# Substitution by substitution: a nanobody against Cas2

The target is Cas2 from Roseobacteraceae, a CRISPR-associated protein of a family that helps microbes store fragments of invading DNA.

Target sequence: MALFSITYDLVAEKDYDRLTDRLKELDTVKVQLSHWLLSADNSTIEVKDHLAGYIDEDDKLMVIEFSKKPAFTKAFQGTNNWLSRFF

The site centers on the helix running from Ile45 to Tyr54, with its flanking loops and a second helix bearing Glu25. The binder is a 116-residue nanobody.

Starting design: QVQLQESGGGLVQPGGSLRLSCAASGDISIFRVMGWYRQSPGKQRELVATISNKGSILHVYSVKGRFTISRENAKNAWYLQMNSLKPEDTGVYYCHAHQRRSPDSWGQGTQVTVSS

Structure prediction before any mutation:
């Protein structure tokens, strides 16, 4: 089981629903407007390849594995509860 | 529009195995992501596993190590091998595919029942 930080820049509005609906299907929390955390038993490349299937070639996507509790000033509601499952 | 048809569902005892097949009516190389979802009674449909057009596999935590997704481009098909089945795996299993510039493709579903 690993934890991932996922960030994106989407050019077209319709890409948002495709990608965000897929993120909601996984064990995730939205922490900022274009930033989600994910728990999965997968590699960084496997996570990226899955999500990249739902975006266009001019969109940007980054997946970073992390092992330390992130620090932040503000995040969307639910972030602390989600993080408490792993830290 | 490519049509999908599942097969291989049925009744099985806990600890048993089933192999689901998804047959597509056309060339699956157009799909960016192919996968399986399931819906248990009274619950929302949930993702089980996907295989990307690059061959990368993603399984949800509850099935990792028990289920294996694979594909055969030459047969326009992908599969879900389900081992060590548990009663909580009971549900209707749907194959699913995503492609650019078209609505997603869904099969009609196949029942899997795990019961002693």
């Amino acid at each position: 089981m690993a934890l991932f930080s996922i960030t994106y820049d989407l050019v077209a509005e319709k890409d948002y629903d495709r990608l965000t609906d897929r993120l909601k299907e996984l064990d995730t929390v939205k922490v900022q407007l274009s930033h989600w955390l994910l728990s999965a038993d997968n590699s960084t490349i496997e996570v990226k390849d899955h999500l990249a299937g739902y975006i266009d070639e001019d969109d940007k996507l980054m997946v970073i594995e992390f092992s330390k509790k992130p620090a932040f000033t503000k995040a969307f509601q639910g972030t602390n509860n989600w993080l408490s499952r792993f830290f | 529009q490519v049509q999908l048809q599942e097969s291989g569902g049925g009744l099985v005892q806990p600890g048993g195995s089933l192999r689901l097949s998804c047959a597509a009516s056309g060339d699956i190389s157009i799909f960016r992501v192919m996968g399986w979802y399931r819906q248990s009674p009274g619950k929302q449909r949930e993702l089980v596993a996907t295989i990307s057009n690059k061959g990368s596999i993603l399984h949800v935590y509850s099935v990792k190590g028990r289920f294996t997704i694979s594909r055969e481009n030459a047969k326009n098909a992908w599969y879900l091998q389900m081992n060590s089945l548990k009663p909580e795996d009971t549900g209707v299993y749907y194959c699913h595919a995503h492609q650019r510039r078209s609505p997603d493709s869904w099969g009609q579903g196949t029942q899997v029942t795990v019961s002693s």

All structures and outcomes here are computed predictions, not assay results. Numbering is sequential along each chain, not by an antibody scheme, and residues belong to the binder unless assigned to the target. Each mutant is made from and compared with the reference, the best design so far.

## 1. Ser56 to Val and Ile57 to Lys

In CDR2, Ser56 rests against target Glu46 and Asp49 and hydrogen-bonds to the latter, while the Ile57 backbone bonds to target Asn42. The change is predicted to hurt binding badly, and the reference stays. No reliable complex emerges. Valine lacks serine's hydroxyl, a plausible cause, but either substitution could be responsible.

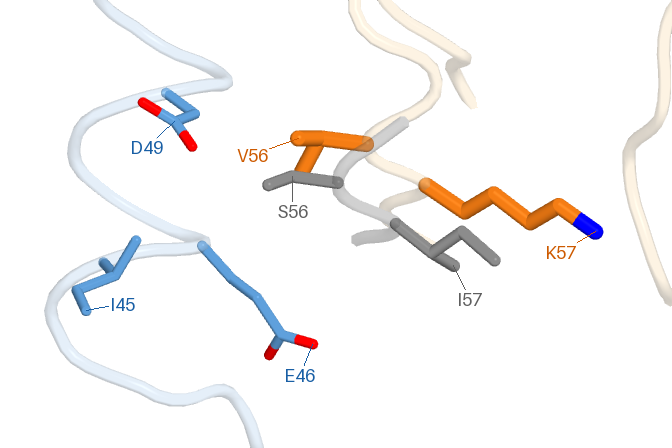
Ser56 to Val and Ile57 to Lys, with old side chains gray, new ones orange, and target Ile45, Glu46 and Asp49 blue. Dashes in these pictures mark polar contacts in a single prediction; the text follows the consensus of the predictions, so the two can differ.

## 2. Ser102 to Gln

Ser102, in CDR3, has no steady target contact. The variant is expected to leave the nanobody about as able to bind, and is not kept. Gln102 only grazes target Arg18, so it probably adds little. His98 meets that arginine, while Ile57 loses its backbone bond.

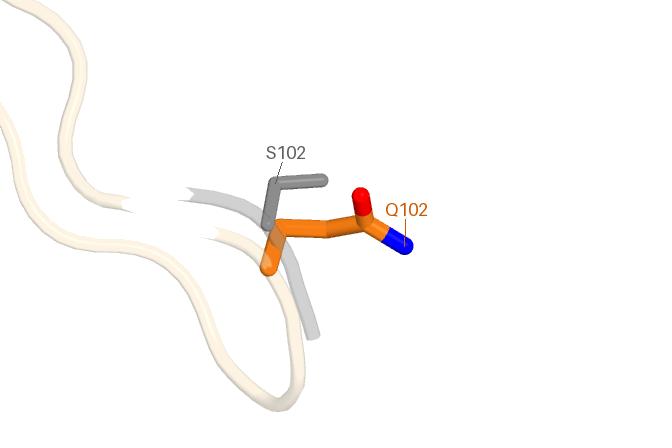
Ser102 to Gln, with no target residue near enough to draw.

## 3. Ser52 to Pro

Ser52, in CDR2, lies against target Asp49. Put simply, proline is predicted to make the nanobody stick far less tightly, and is rejected. The mutant has no dependable placement, perhaps because proline's rigid ring distorts the loop.

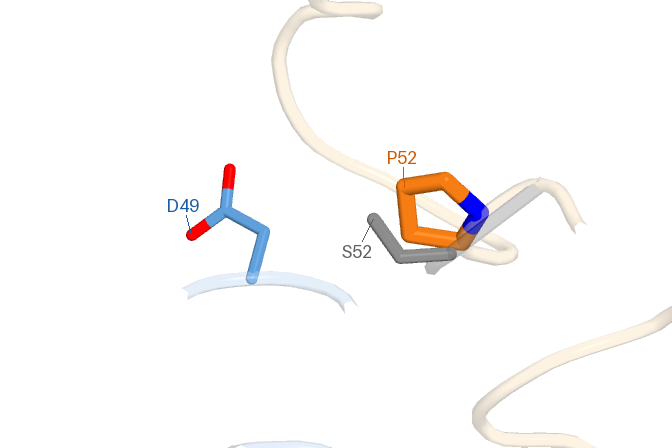
Ser52 to Pro, overlaid on the reference pose beside target Asp49.

## 4. His59 to Thr and Arg100 to Gly

His59, in CDR2, brushes target Asn42, and Arg100, in CDR3, forms a salt bridge with target Glu57. The change is predicted to help binding, and this mutant becomes the reference.

Thr59 still brushes Asn42. The salt bridge is gone, Gly100 grazes target Arg18, and His98 settles against that arginine. Removing a positive charge near Arg18 may outweigh the lost bridge, though this mutant cannot separate the two substitutions.

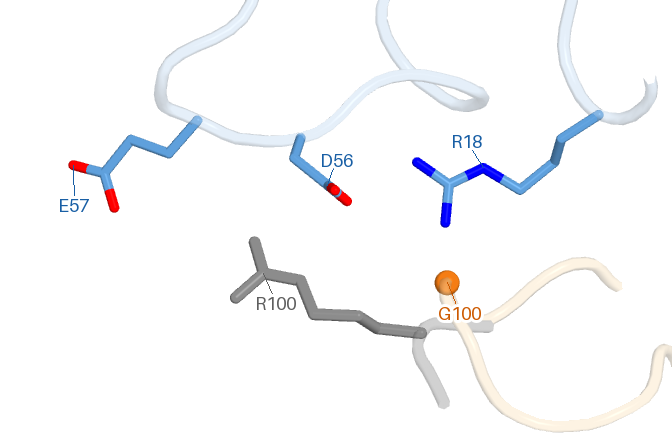
Arg100 to Gly, with target Arg18, Asp56 and Glu57.

## 5. Ser56 to His

Ser56 touches target Glu46 and hydrogen-bonds to target Asp49. The variant is expected to be less able to bind, so serine stays.

His56 still touches Asp49, but without the bond, and Arg32 and Ser52 lose contacts with the target helix. Gains elsewhere, including a salt bridge from Asp104 to target Arg22, apparently do not compensate. A small hydroxyl seems to suit this spot better than a ring.

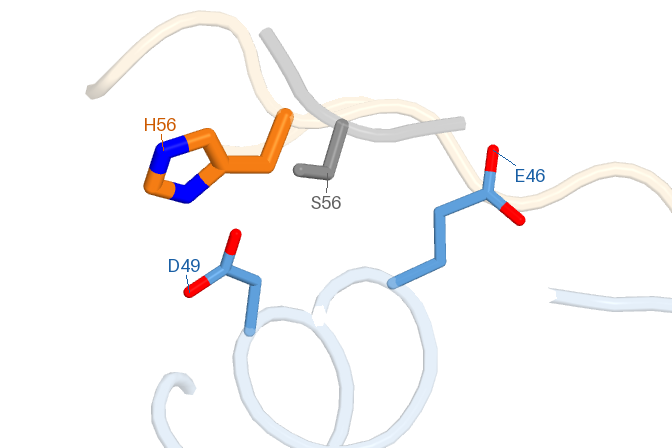
Ser56 to His, beside target Glu46 and Asp49.

## 6. Leu58 to Gln and Thr59 to His

In CDR2, Leu58 leans on target His50 and Thr59 skims target Asn42. The pair is predicted to make the nanobody stick much less tightly, and is dropped. No credible pose is found. Since the starting design docks with His59, suspicion falls on trading nonpolar leucine for polar glutamine.

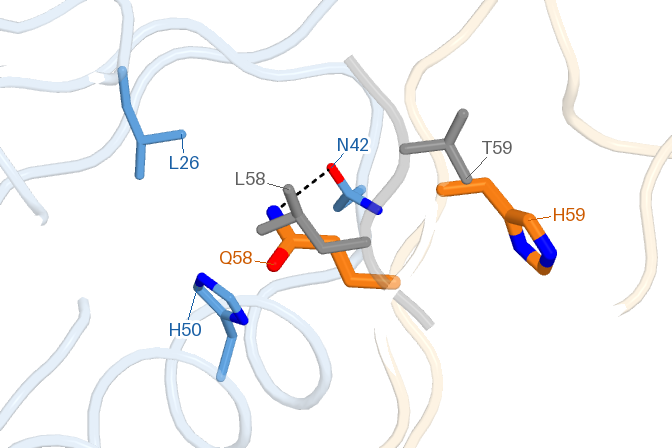
Leu58 to Gln and Thr59 to His, with target Leu26, Asn42 and His50.

## 7. Arg32 to Ala and Asp104 to Lys

Arg32, in CDR1, lies on target Gly53 and hydrogen-bonds to the backbone of target Ile55, though it sits near the like-charged target Arg18. Asp104, in CDR3, grazes target Arg22. The change is predicted to hurt binding severely, and the reference stands.

The complex becomes uncertain. Alanine cannot make arginine's side-chain bond, and lysine may be repelled by Arg22, so either could be at fault.

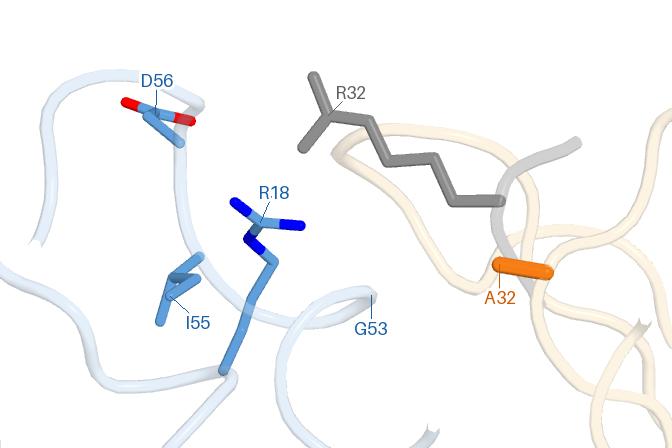
Arg32 to Ala, with target Arg18, Gly53, Ile55 and Asp56.

## 8. Thr50 to Trp and Gly100 to Tyr

Thr50, in CDR2, touches and hydrogen-bonds to target His50, while Gly100 just reaches target Arg18. The variant is expected to be far less able to bind, and is discarded.

Trp50 keeps both interactions and Tyr100 meets target Asp56, but Ser52 leaves target Asp49. These contacts hardly explain so large a drop, although two bulky rings may strain the fit.

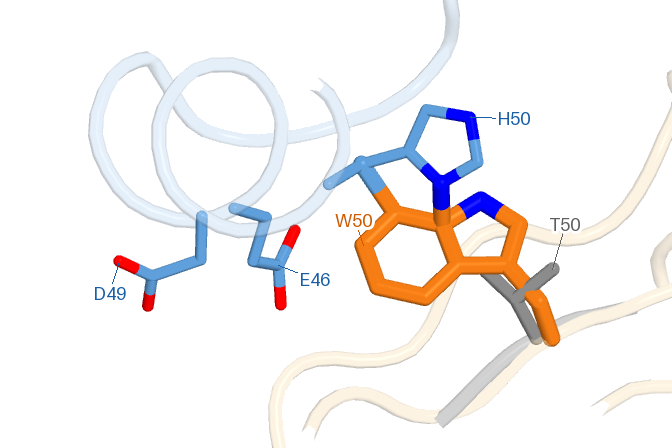
Thr50 to Trp, with target Glu46, Asp49 and His50.

## 9. Val33 to Ile

Val33, in CDR1, nestles against target Gly53 and Tyr54. With isoleucine, the nanobody is predicted to stick about as before, so valine stays. Ile33 keeps those contacts and also reaches target His50. There seems to be room for an extra carbon, but no reward.

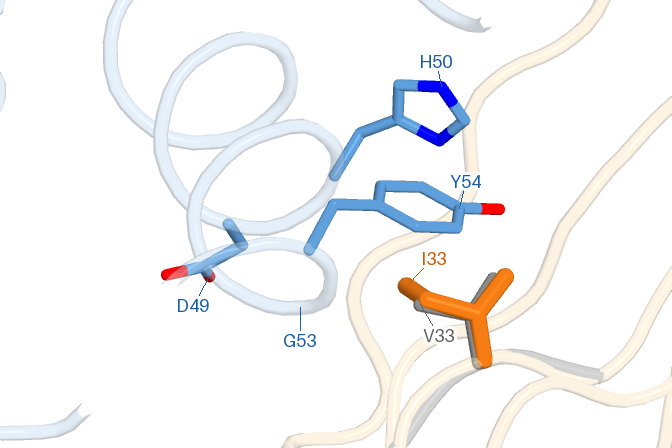
Val33 to Ile, with target Asp49, His50, Gly53 and Tyr54.

## 10. His98 to Tyr

His98, in CDR3, sits against target Arg18 and Tyr54. The change is predicted to hurt binding greatly, and is not adopted.

Tyr98 keeps both partners and adds target Gly53, and Asp104 forms a salt bridge with Arg18, but Ser52 loses target Asp49. The larger ring may shift the nanobody's seating, though the contacts offer no clear explanation.

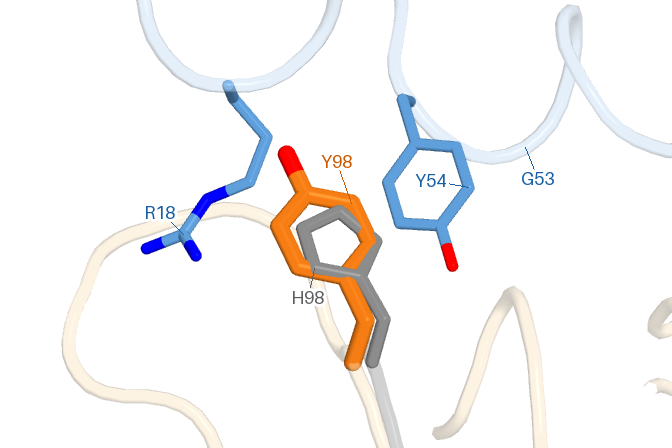
His98 to Tyr, with target Arg18, Gly53 and Tyr54.

## 11. Gly100 to Gln

Gly100 makes only glancing contact with target Arg18. The variant is expected to be about equally able to bind, and glycine remains. Gln100 hydrogen-bonds to target Asp56, and Arg32 gains a bond to the backbone of target Ala52. Such bonds may merely replace ones made with water.

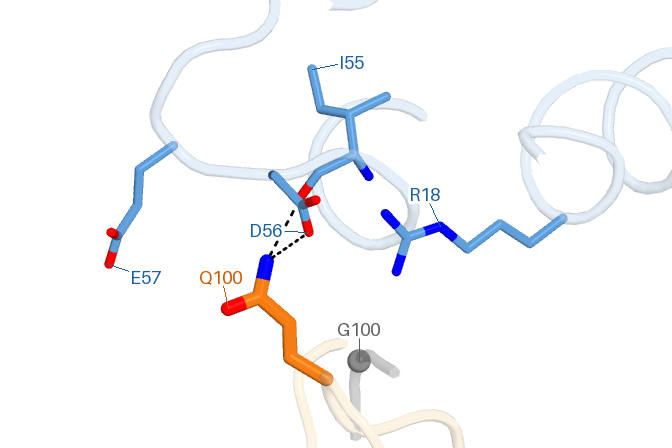
Gly100 to Gln, with target Arg18, Ile55, Asp56 and Glu57.

## 12. Leu58 to His

Leu58 rests on target His50. Put simply, histidine is predicted to make the nanobody stick far less tightly, so leucine stays. No trustworthy pose results. Together with the glutamine mutant, this suggests that position 58 dislikes polar side chains.

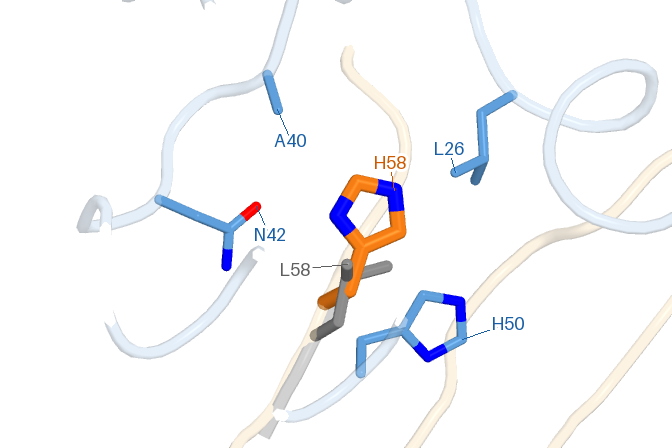
Leu58 to His, with target Leu26, Ala40, Asn42 and His50.

## 13. Ile57 to Thr

Ile57 now only skims target Asn42 and Glu46. The change is predicted to help binding, giving a new reference. Thr57 skims the same residues, so contacts do not explain the gain. A smaller, polar side chain may be more comfortable beside these polar neighbors.

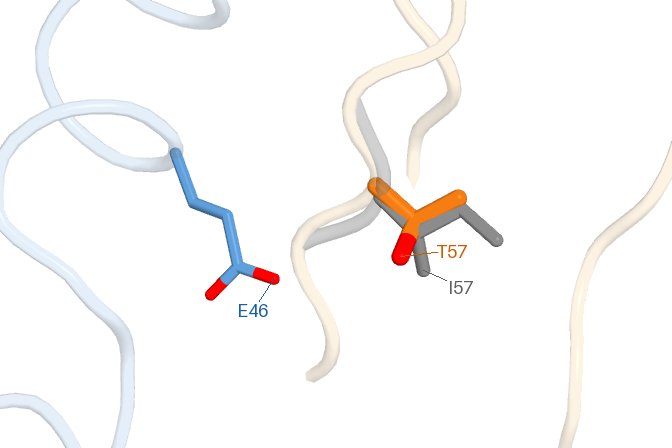
Ile57 to Thr, near target Glu46.

## 14. Val33 to Leu and Ser52 to Gly

Val33 touches target Gly53 and Tyr54, and Ser52 touches target Asp49. The variant is expected to be much less able to bind, and is set aside. It finds no convincing pose. Leucine branches differently from valine and isoleucine, and glycine may loosen CDR2, but their effects cannot be separated.

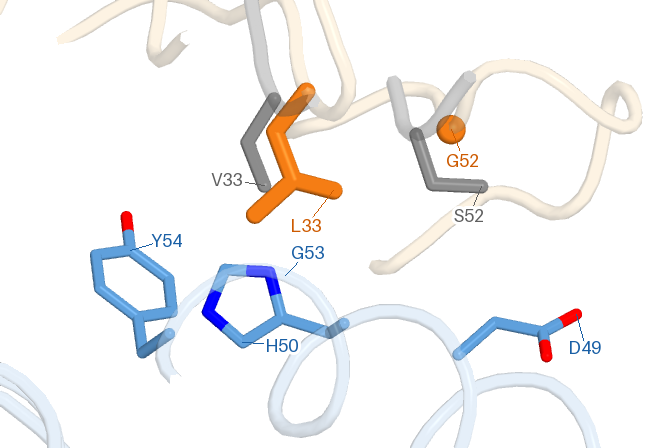
Val33 to Leu and Ser52 to Gly, with target Asp49, His50, Gly53 and Tyr54.

## 15. Val33 to Thr and Leu58 to Val

Val33 sits on target Gly53 and Tyr54, while Leu58 now contacts target Asn42 as well as His50. The pair is predicted to make the nanobody stick far less tightly, and the reference holds. Docking is again unreliable. Threonine brings polarity to a nonpolar contact and valine shortens the reach of position 58, either of which could matter.

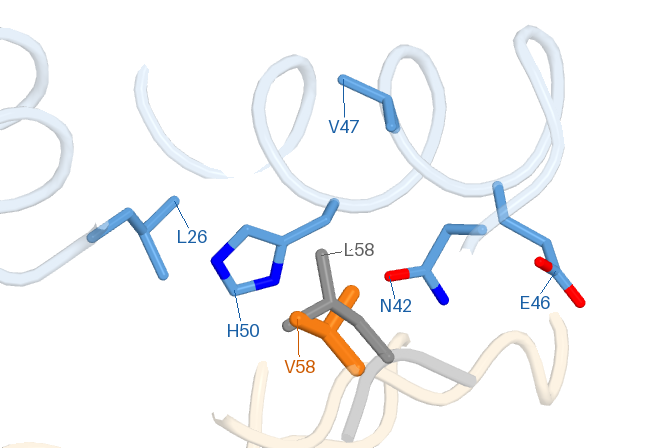
Leu58 to Val, with target Leu26, Asn42, Glu46, Val47 and His50.

## 16. Leu58 to Phe

Leu58 lies against target Asn42 and His50. The change is predicted to help binding, and the mutant becomes the reference.

Phe58 keeps these partners and extends to target Leu26, Ala40 and Val47. The Thr59 backbone and framework Lys64 both gain hydrogen bonds to Asn42. The ring probably fills a hydrophobic pocket that leucine only partly occupies, which also fits the poor showing of mutants with polar or shorter residues here.

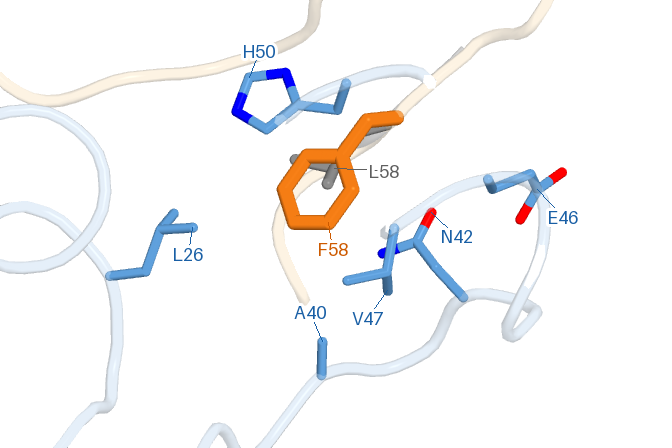
Leu58 to Phe, with target Leu26, Ala40, Asn42, Glu46, Val47 and His50.

## 17. Thr59 to His

Thr59 bonds to target Asn42 through its backbone. The variant is expected to be about as able to bind, so threonine stays.

His59 keeps that bond, although Lys64 loses its own to Asn42. A backbone contact plausibly tolerates either side chain. This hints that Arg100 to Gly drove the gain in mutant 4, though the background has since changed.

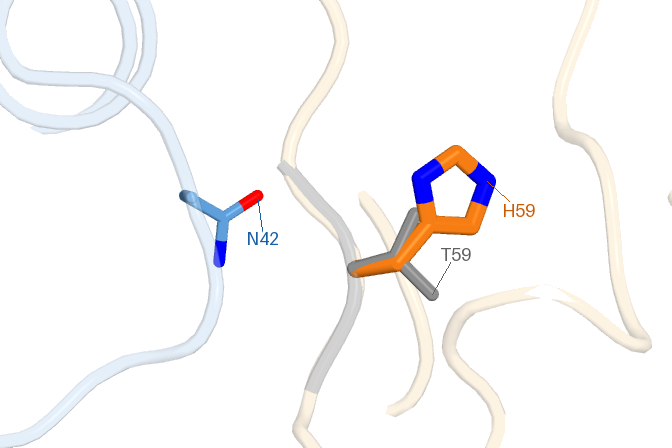
Thr59 to His, beside target Asn42.

## 18. Ser56 to Gly and Thr57 to Ala

Ser56 hydrogen-bonds to target Asp49, and Thr57 brushes target Asn42 and Glu46. The pair is predicted to make the nanobody stick less tightly, and is not kept.

Gly56 scarcely reaches Asp49, Ala57 keeps the faint contacts, and Thr59 and Lys64 lose their bonds to Asn42. Losing the Ser56 hydroxyl is a likely contributor, as in mutant 5, but alanine may share the blame.

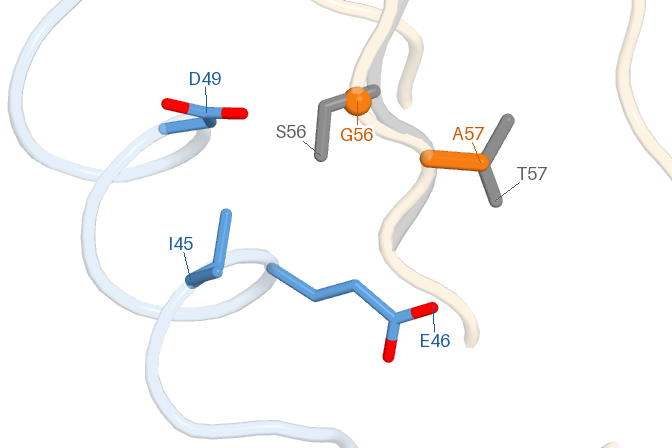
Ser56 to Gly and Thr57 to Ala, with target Ile45, Glu46 and Asp49.

## The final reference

Mutant 16 is the best design overall, carrying Ile57 to Thr, Leu58 to Phe, His59 to Thr and Arg100 to Gly. It is predicted to bind far better than the starting design, with a confidently modelled interface.

Final sequence: QVQLQESGGGLVQPGGSLRLSCAASGDISIFRVMGWYRQSPGKQRELVATISNKGSTFTVYSVKGRFTISRENAKNAWYLQMNSLKPEDTGVYYCHAHQGRSPDSWGQGTQVTVSS

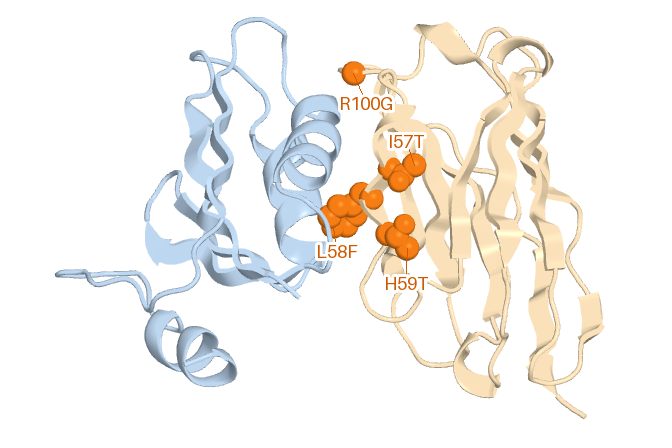
The final complex, with the target pale blue, the binder pale orange and side chains that differ from the start as orange spheres.

## What this target wants

The predictions favor a large nonpolar ring at position 58, reaching target Leu26, Ala40, Val47 and His50. Along the central helix, they favor Ser56 bonding to target Asp49, valine or isoleucine at 33 against target Gly53 and Tyr54, and histidine over tyrosine at 98.

The modelled interface also relies on Arg32 bonding to the target backbone at the helix end, Thr50 to target His50, Tyr37 to target Glu25, and Lys64 to target Asp41 and Asn42. None of these is tested alone. At the margins, threonine is preferred to isoleucine at 57, glycine or glutamine suits 100, and 59 and 102 tolerate the alternatives tried.

The predictions argue against polar residues at 58, proline at 52, and giving up the hydroxyl at 56. They also caution against adding bulk just to gain contacts, since the only enlargement that pays off is the one with a hydrophobic pocket to fill.